Side-chain changes in a minibinder against an archaeal GxxExxY protein

The chemical problem at this site was to cover a mixed surface, where helices bearing aromatic, aliphatic and glycine residues lie beside loops rich in charge. The target was a GxxExxY protein from Archaea, possibly a single domain of it, and the binder was a helical protein of 91 residues. All structures and all effects on binding described here came from computation, not from experiment.

Target sequence: MAEHDLYPDIKVWLEKYLRDKYKGYQIETTFETHKRALDMVLRERNIRLEEAIDLSIKIDILGILKRKEAIRLVFIEVKDKPLTLKDLGQLWGYTQLINPLESFLLSSSGLGSLSHILNVLKREDLLRYGRKMERFMKVAKWDIKRKCIDYSTLVPKL

Starting binder sequence: MSEVLKEVSKALDVLSKSSDLDPEFNKWFVKQVKIVLKRIDRLLKKGLDSEKLEELAKILKAMNENYEKMIEVSKELEEEEEEEEEEEEES

In silico complex, binder last:
């Protein structure tokens, strides 16, 4: 199954996840940002985020949460191969720069060598982001059959 | 302002060391630094804002530190692989 074949189900999962977790927000999820720059997708929706202005970055799946004047973003990067440190590094940079509310790195093939780094070498500190490094990226296997993340693989643990 | 310049200088030092790494990490880090530099340029054109410059300095600091951690982890993995190869040759 190709990587982009996963997007519709992950988008649906994300929409439900955000509606359940963030009551009172208007929620949109999209994978337009897989092929189109983040700033263009936001501009089309009349969303102005200073940290995203003129950024030509692409994110596989984007969540947008709105409440009054508040805008929050959620990032998901999707792989169909086992995860590596390079996959983490690529998403981490965008995550630190934009400071989204949540940032997920998912693979249908599981954590791969990144599992060893996070769980054996105990390097969950590589997942930290935010102005005060107060947030954590989330890494997990995507369960194709159940159409949700595999929480037993989730790092960091809840 | 001086905090931003300190972190830009640090990023250049990290880049000078990146020849020993996977080229994709180097290319990726260069791209991240360029994004921050473009943000600094835009901020200067809109008028200096010390609070926003301080934020950019913190972003650069986090990027420099995280990239250095990834270098460290990559070397740890190489050391594990070398030890495993030596054990296989001995057995």
């Amino acid at each position: 199954m190709a990587e982009h074949d996963l997007y519709p189900d992950i988008k649906v999962w994300l929409e439900k996840y955000l509606r359940d977790k963030y009551k009172g927000y208007q929620i949109e999820t999209t994978f337009e940002t897989h092929k189109r720059a983040l700033d263009m997708v936001l501009r089309e929706r009349n969303i102005r985020l200073e940290e995203a202005i003129d950024l030509s970055i692409k994110i596989d799946i984007l969540g947008i949460l709105k409440r009054k004047e508040a805008i929050r973003l959620v990032f998901i990067e999707v792989k169909d191969k086992p995860l590596t440190l390079k996959d983490l590094g690529q998403l981490w940079g965008y995550t630190q720069l934009i400071n989204p509310l949540e940032s997920f790195l998912l693979s249908s093939s599981g954590l791969g060598s990144l599992s060893h780094i996070l769980n054996v070498l105990k390097r969950e500190d590589l997942l930290r982001y935010g102005r005060k490094m107060e947030r954590f990226m989330k890494v997990a296997k995507w369960d194709i059959k159940r159409k949700c993340i595999d929480y037993s693989t989730l790092v960091p643990k809840l | 302002m001086s905090e931003v310049l300190k972190e830009v200088s640090k990023a250049l030092d990290v880049l000078s060391k990146s020849s020993d790494l996977d080229p994709e990490f180097n290319k990726w880090f260069v791209k991240q630094v360029k994004i921050v530099l473009k943000r600094i340029d835009r901020l200067l054109k809109k008028g200096l804002d010390s609070e926003k410059l301080e934020e950019l300095a913190k972003i650069l600091k986090a990027m420099n530190e995280n990239y250095e951690k990834m270098i460290e982890v990559s070397k740890e993995l190489e050391e594990e692989e070398e030890e495993e190869e030596e054990e296989e040759e001995e057995s």

The binder met the target through its second and third helices. Each trial mutated the parent sequence, meaning the best binder up to that point, and was compared with it.

Trial 1 combined F25I, I59V, E72T and E76K, and computed binding stayed about level. On the binder's third helix, Val59 only grazed target Gln96 and Leu97, as isoleucine had. Thr72 gave up a salt bridge to target Arg123, while Ile25 and Lys76 reached target Leu85 and Leu121, respectively. These changes may have cancelled, and the parent sequence was retained.

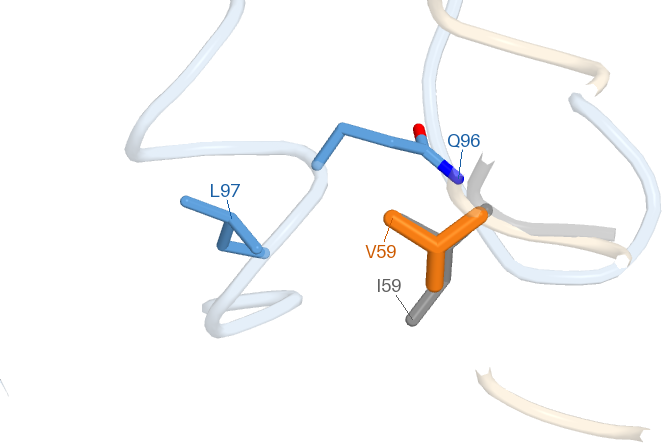
I59V beside target Gln96 and Leu97, with the old side chain in gray, the new one in orange and target residues in blue. Each close-up shows one of several predicted models, with close polar atoms joined by dashes; the text goes by what most predictions agree on, which may be fewer bonds.

In trial 2, Q32N, R42E and N66V were predicted to impair binding severely, and were discarded. Binder Arg42, on the second helix, had lain against target Ile53 and paired with Asp54; glutamate put a negative charge beside that aspartate, a plausible source of the loss. The shorter Asn32 drew back from target Gly93, and Val66 still touched target Trp92.

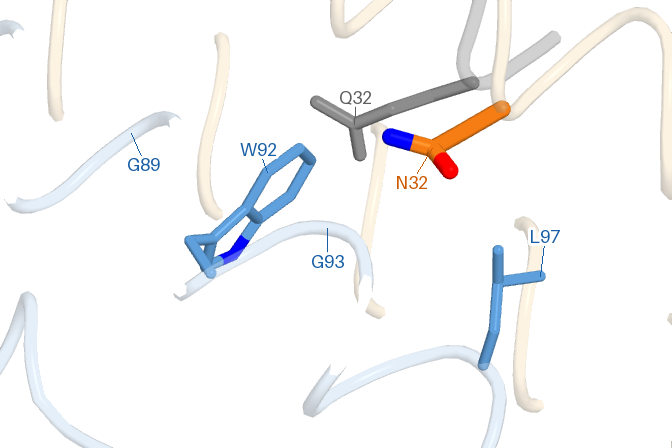
Q32N with target Gly89, Trp92, Gly93 and Leu97.

Trial 3 introduced Q32N, N66Q and E88S, which were predicted to improve binding and entered the parent sequence. Binder Gln66, one methylene longer than asparagine, stayed against target Trp92 while also reaching Leu126 and hydrogen bonding to its backbone. That reach was the likeliest benefit, since Asn32 again loosened its contact and Ser88 had no lasting partner, but it was not tested alone.

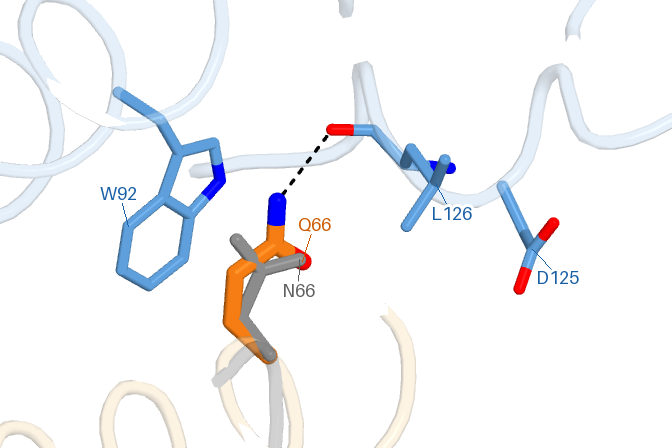
N66Q with target Trp92, Asp125 and Leu126.

With D22R, I59S and M70L in trial 4, computed binding went down, and none was kept. Arginine at binder loop position 22 abolished a salt bridge to target Lys86, and Ser59 lost the contact isoleucine had made with target Arg131. Binder Met70 had spanned target Leu85 and Gly89, whereas the shorter, branched leucine held only Leu85.

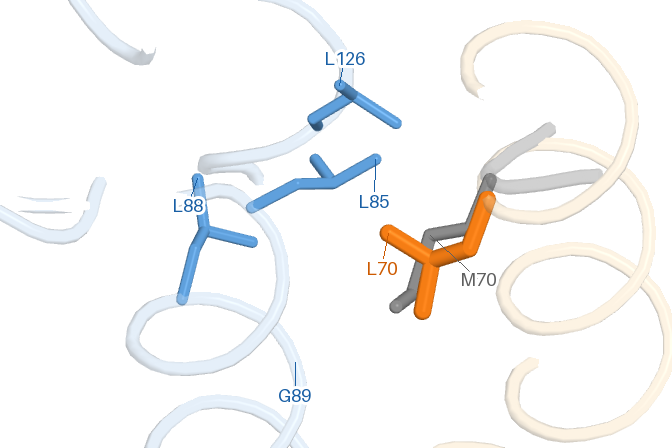
M70L with target Leu85, Leu88, Gly89 and Leu126.

The trial 5 variant, carrying V8A, F25L, W28T and I35L, was expected to be a stronger binder and became the parent sequence. On the second helix, Ile35 had touched target Leu55 and Leu97; leucine added Ile57 and Tyr94, suggesting that its more distant branch point suited this hydrophobic patch. Thr28 lay against target Gly89 and Gln90, where the bulky tryptophan had met Lys86 and Gln90. Binder Leu25 kept target Leu85 but released Lys86, and Ala8 was outside the interface. The individual contributions were not separated.

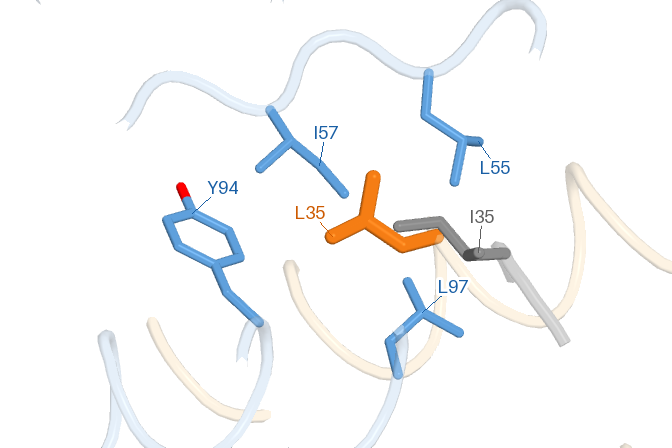
I35L with target Leu55, Ile57, Tyr94 and Leu97.

In trial 6, I59A, A62G and L77A were predicted to diminish binding and were dropped. Each trimmed nonpolar surface from the binder's third helix, removing contacts with target Leu97, Gln96 and Ile117, respectively. Glycine may also have made the helix less stable.

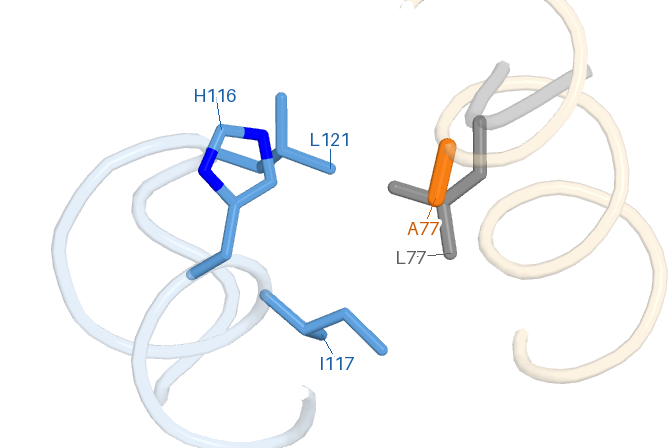
L77A with target His116, Ile117 and Leu121.

Trial 7 tested R42Y alone, which was predicted to boost binding and joined the parent sequence. Binder Arg42 had paired with target Asp54 but also sat near the positive Arg48. Tyrosine preserved the contact with target Ile53 and hydrogen bonded to Glu50, so a neutral polar ring apparently suited this loop of mixed charge. Elsewhere, binder Phe29 settled against target Gly89 and Trp92, and binder Arg39 bonded to the Ile53 backbone.

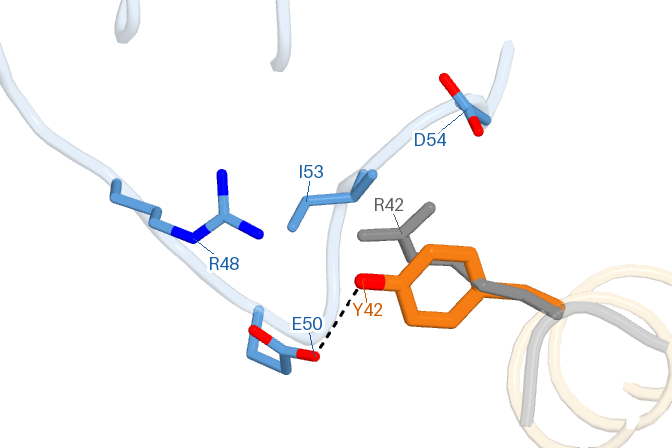
R42Y with target Arg48, Glu50, Ile53 and Asp54.

N26A, N32S, R39K and K69R, in trial 8, left predicted binding essentially unchanged and were not adopted. Like arginine, binder Lys39 donated hydrogen bonds to the backbone of target Glu50 and Ile53. Ser32 lost a hydrogen bond to the target Gly89 backbone and Arg69 lost the salt bridge to target Asp125, with no evident net cost. Binder position 26 had no stable contact in either form.

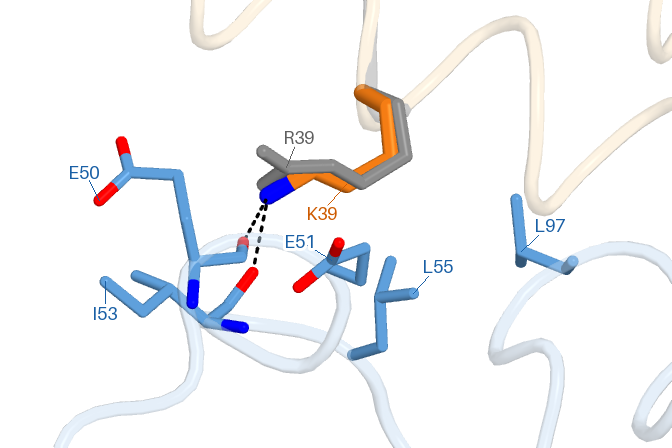
R39K with target Glu50, Glu51, Ile53, Leu55 and Leu97.

Trial 9 brought R39M, Y42W, V73I and L77Y; the variant was predicted to bind much worse and was set aside. Binder Met39 touched target Glu51, Leu55 and Leu97 but could not donate hydrogen bonds to the loop backbone. Trp42 stayed on target Ile53 without bonding to Glu50. On the third helix, Ile73 added target Leu126, and Tyr77 shifted from target Ile117 to His116. The added nonpolar bulk seemed a poor exchange for the polar contacts.

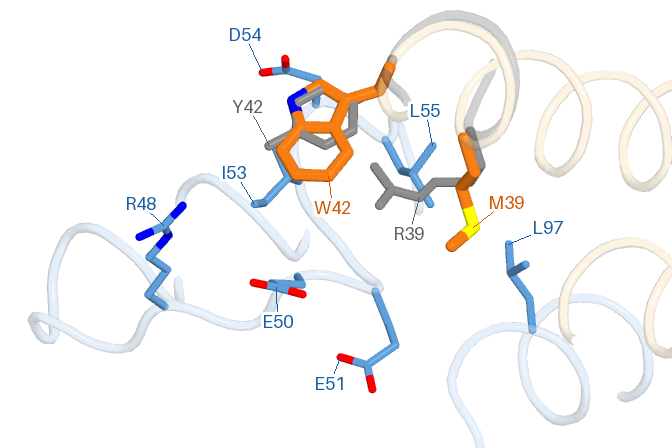
R39M and Y42W with target Arg48, Glu50, Glu51, Ile53, Asp54, Leu55 and Leu97.

In trial 10, E76Y alone made little difference to computed binding, so the parent sequence stood. Glutamate and tyrosine both rested against target Leu121, suggesting that the ring offered little beyond what the glutamate's methylene groups supplied.

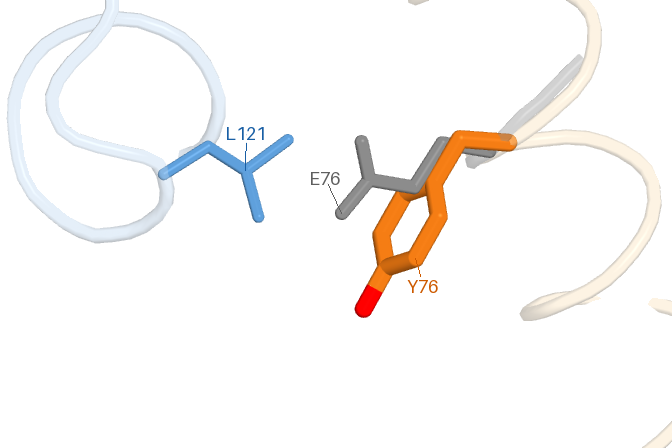
E76Y beside target Leu121.

Computed binding went down sharply in trial 11, with R39W, S74P, E76D and E80M, and the set was rejected. Binder Trp39 contacted target Glu51 and Leu97 but lacked arginine's backbone hydrogen bonds. Asp76 fell short of target Leu121, and Met80 lost the hydrogen bond to target His116. Pro74 may also have distorted the binder's third helix, leaving several possible causes.

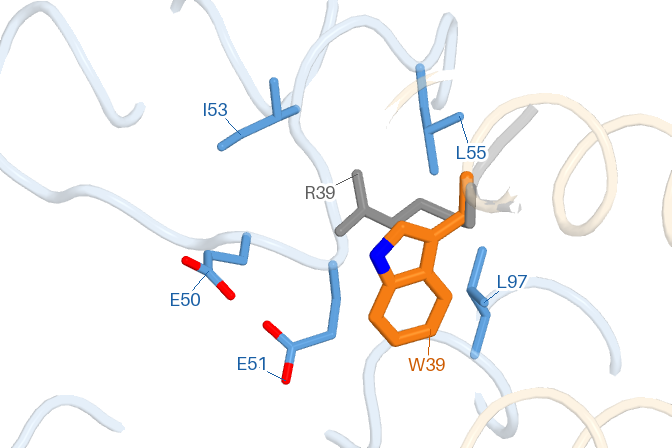
R39W with target Glu50, Glu51, Ile53, Leu55 and Leu97.

Trial 12, with T28V, R39K, E55G and L77E, was predicted to bind about as well as the parent sequence and did not replace it. Binder Lys39 again preserved the backbone hydrogen bonds. Val28 kept threonine's contacts and added target Lys86, while Glu77 leaned on target Ile117 as leucine had. Binder Gly55 forfeited a salt bridge to target Arg131, which therefore appeared dispensable here.

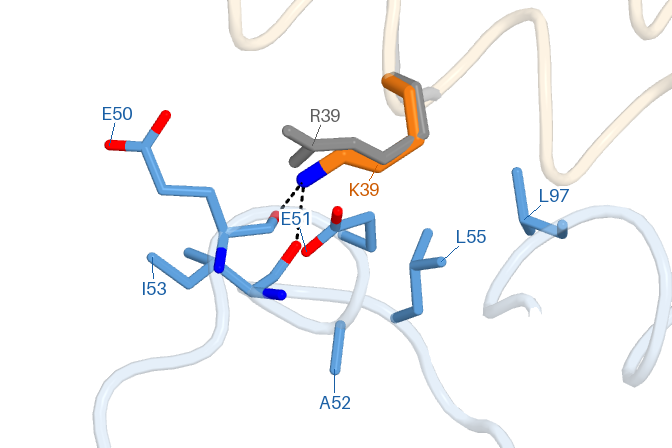
R39K with target Glu50, Glu51, Ala52, Ile53, Leu55 and Leu97.

E24R, R39I, I59Y and E76D made up trial 13, and were expected to give a far weaker binder; none was carried forward. Binder Ile39 met target Leu55 and Leu97 but left the loop backbone without its donor. Arg24 broke a salt bridge to target Lys86, and Asp76 again missed target Leu121. Binder Tyr59 gained a hydrogen bond to the target Gly93 backbone, evidently without rescuing the combination.

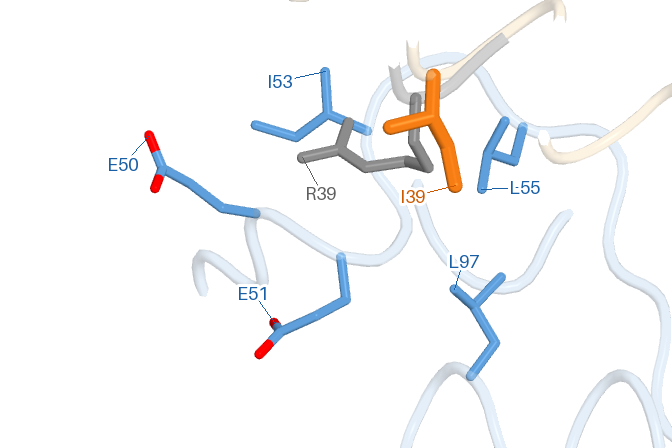
R39I with target Glu50, Glu51, Ile53, Leu55 and Leu97.

In trial 14, R39Q, A62E, E72K and E76H had no appreciable predicted effect and were not kept. The amide of binder Gln39 still bonded to the target Glu50 backbone, suggesting that a flexible donor mattered more there than a positive charge. Glu62 hydrogen bonded to target Gln96 and touched Met133, His76 maintained the contact with target Leu121, and Lys72 had no persistent partner.

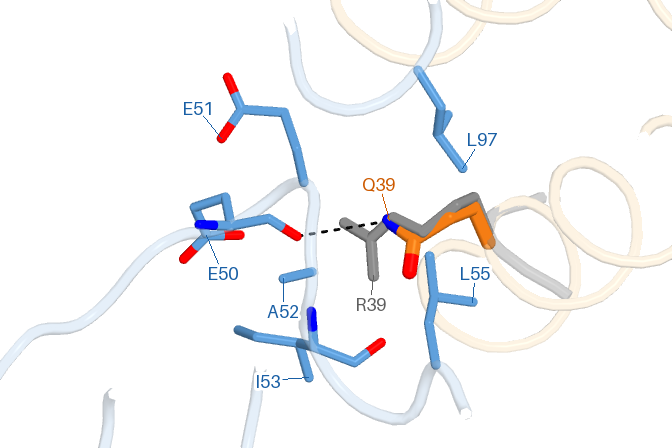
R39Q with target Glu50, Glu51, Ala52, Ile53, Leu55 and Leu97.

Trial 15 combined K46S, I59V and E80P, and computed binding held steady, leaving the parent sequence in place. Binder Val59 was large enough to stay against target Leu97. Ser46 lost a salt bridge to target Glu50 and Pro80 lost the hydrogen bond to target His116, so these outlying polar contacts probably contributed little.

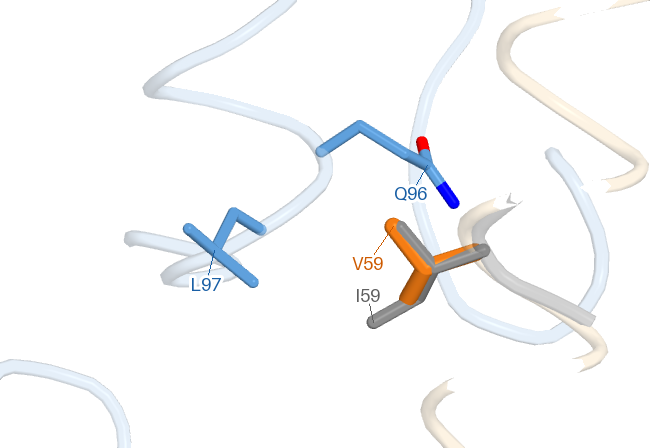
I59V beside target Gln96 and Leu97.

L35V, E55P and E80K were predicted to impair binding in trial 16 and were discarded. The smaller binder Val35 touched target Leu55 and Leu97 but no longer Ile57 or Tyr94. Pro55 lost target Arg131, and Lys80 only brushed target His116. Because those two losses had been tolerated before, poorer filling of the hydrophobic patch or helix strain from proline seemed likelier causes.

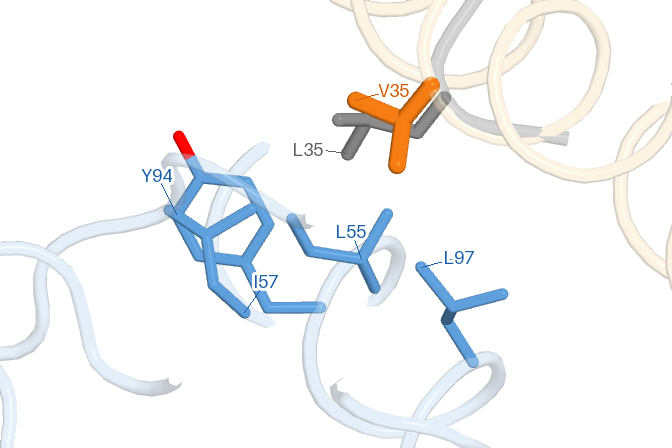
L35V with target Leu55, Ile57, Tyr94 and Leu97.

Trial 17 made the single mutation K31S, which left predicted binding much the same and was not adopted. Neither lysine nor serine at this second-helix position made lasting contact with the target.

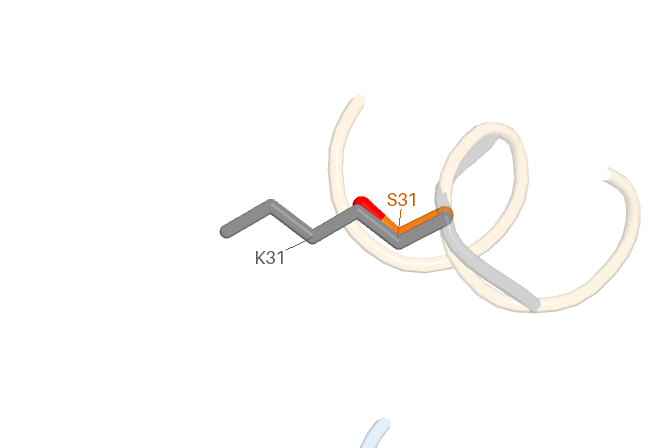
K31S, with no target residue close enough to be drawn.

In trial 18, Y42R, K52A, M63S and E80K were predicted to neither improve nor impair binding appreciably, and the parent sequence was retained. Binder Arg42 paired with target Glu50 and Asp54 but again approached Arg48. Ser63 touched target Trp92 as methionine had, Ala52 gave up a marginal contact with target Glu50, and Lys80 lost the bond to target His116. Binder Arg39 also lost its backbone hydrogen bonds. The contacts did not explain why this loss and the return of Arg42 were tolerated.

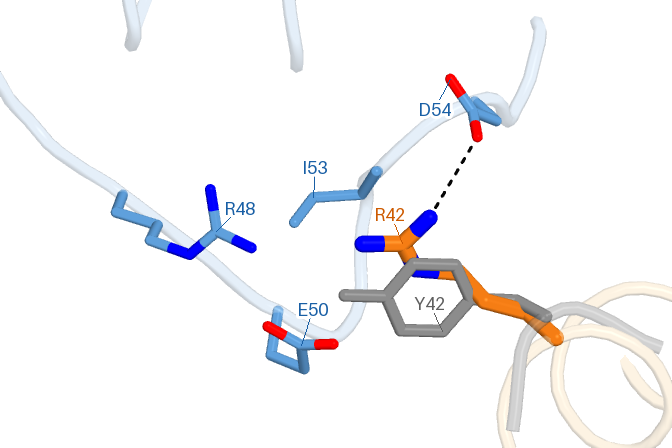
Y42R with target Arg48, Glu50, Ile53 and Asp54.

The best design overall was that of trial 7, carrying V8A, F25L, W28T, Q32N, I35L, R42Y, N66Q and E88S. It was predicted to bind far better than the starting design, with a confidently modelled interface.

Final binder sequence: MSEVLKEASKALDVLSKSSDLDPELNKTFVKNVKLVLKRIDYLLKKGLDSEKLEELAKILKAMNEQYEKMIEVSKELEEEEEEEEEESEES

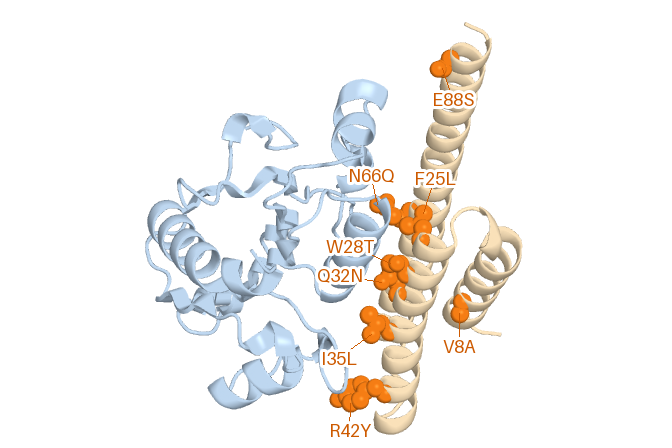
The final complex, with the target in pale blue, the binder in pale orange and side chains that differ from the start as orange spheres.

The predictions favored a binder with nonpolar contacts along the target's helices and hydrogen-bond donors facing its loops. On the binder's second helix, that meant leucine at 35 against target Ile57, Tyr94 and Leu97, and a flexible donor at 39 (arginine, lysine or glutamine) toward the backbone around target Glu50. Tyrosine was favored at 42, the only gain isolated by a single mutation, although arginine was tolerated in one combination. Threonine or valine served at 28. On the third helix, the preferred designs had isoleucine or valine at 59 against target Leu97, glutamine at 66 reaching target Trp92 and Leu126, methionine at 70 over target Leu85 and Gly89, and enough side chain at 76 and 77 to reach target Leu121 and Ile117. Binder positions 31, 46, 72 and 80 appeared permissive. The choices to avoid, all inferred from combined mutations, were hydrophobic residues at 39, a negative charge at 42 beside target Asp54, and shortened side chains at 35, 59 (below valine), 76 and 77.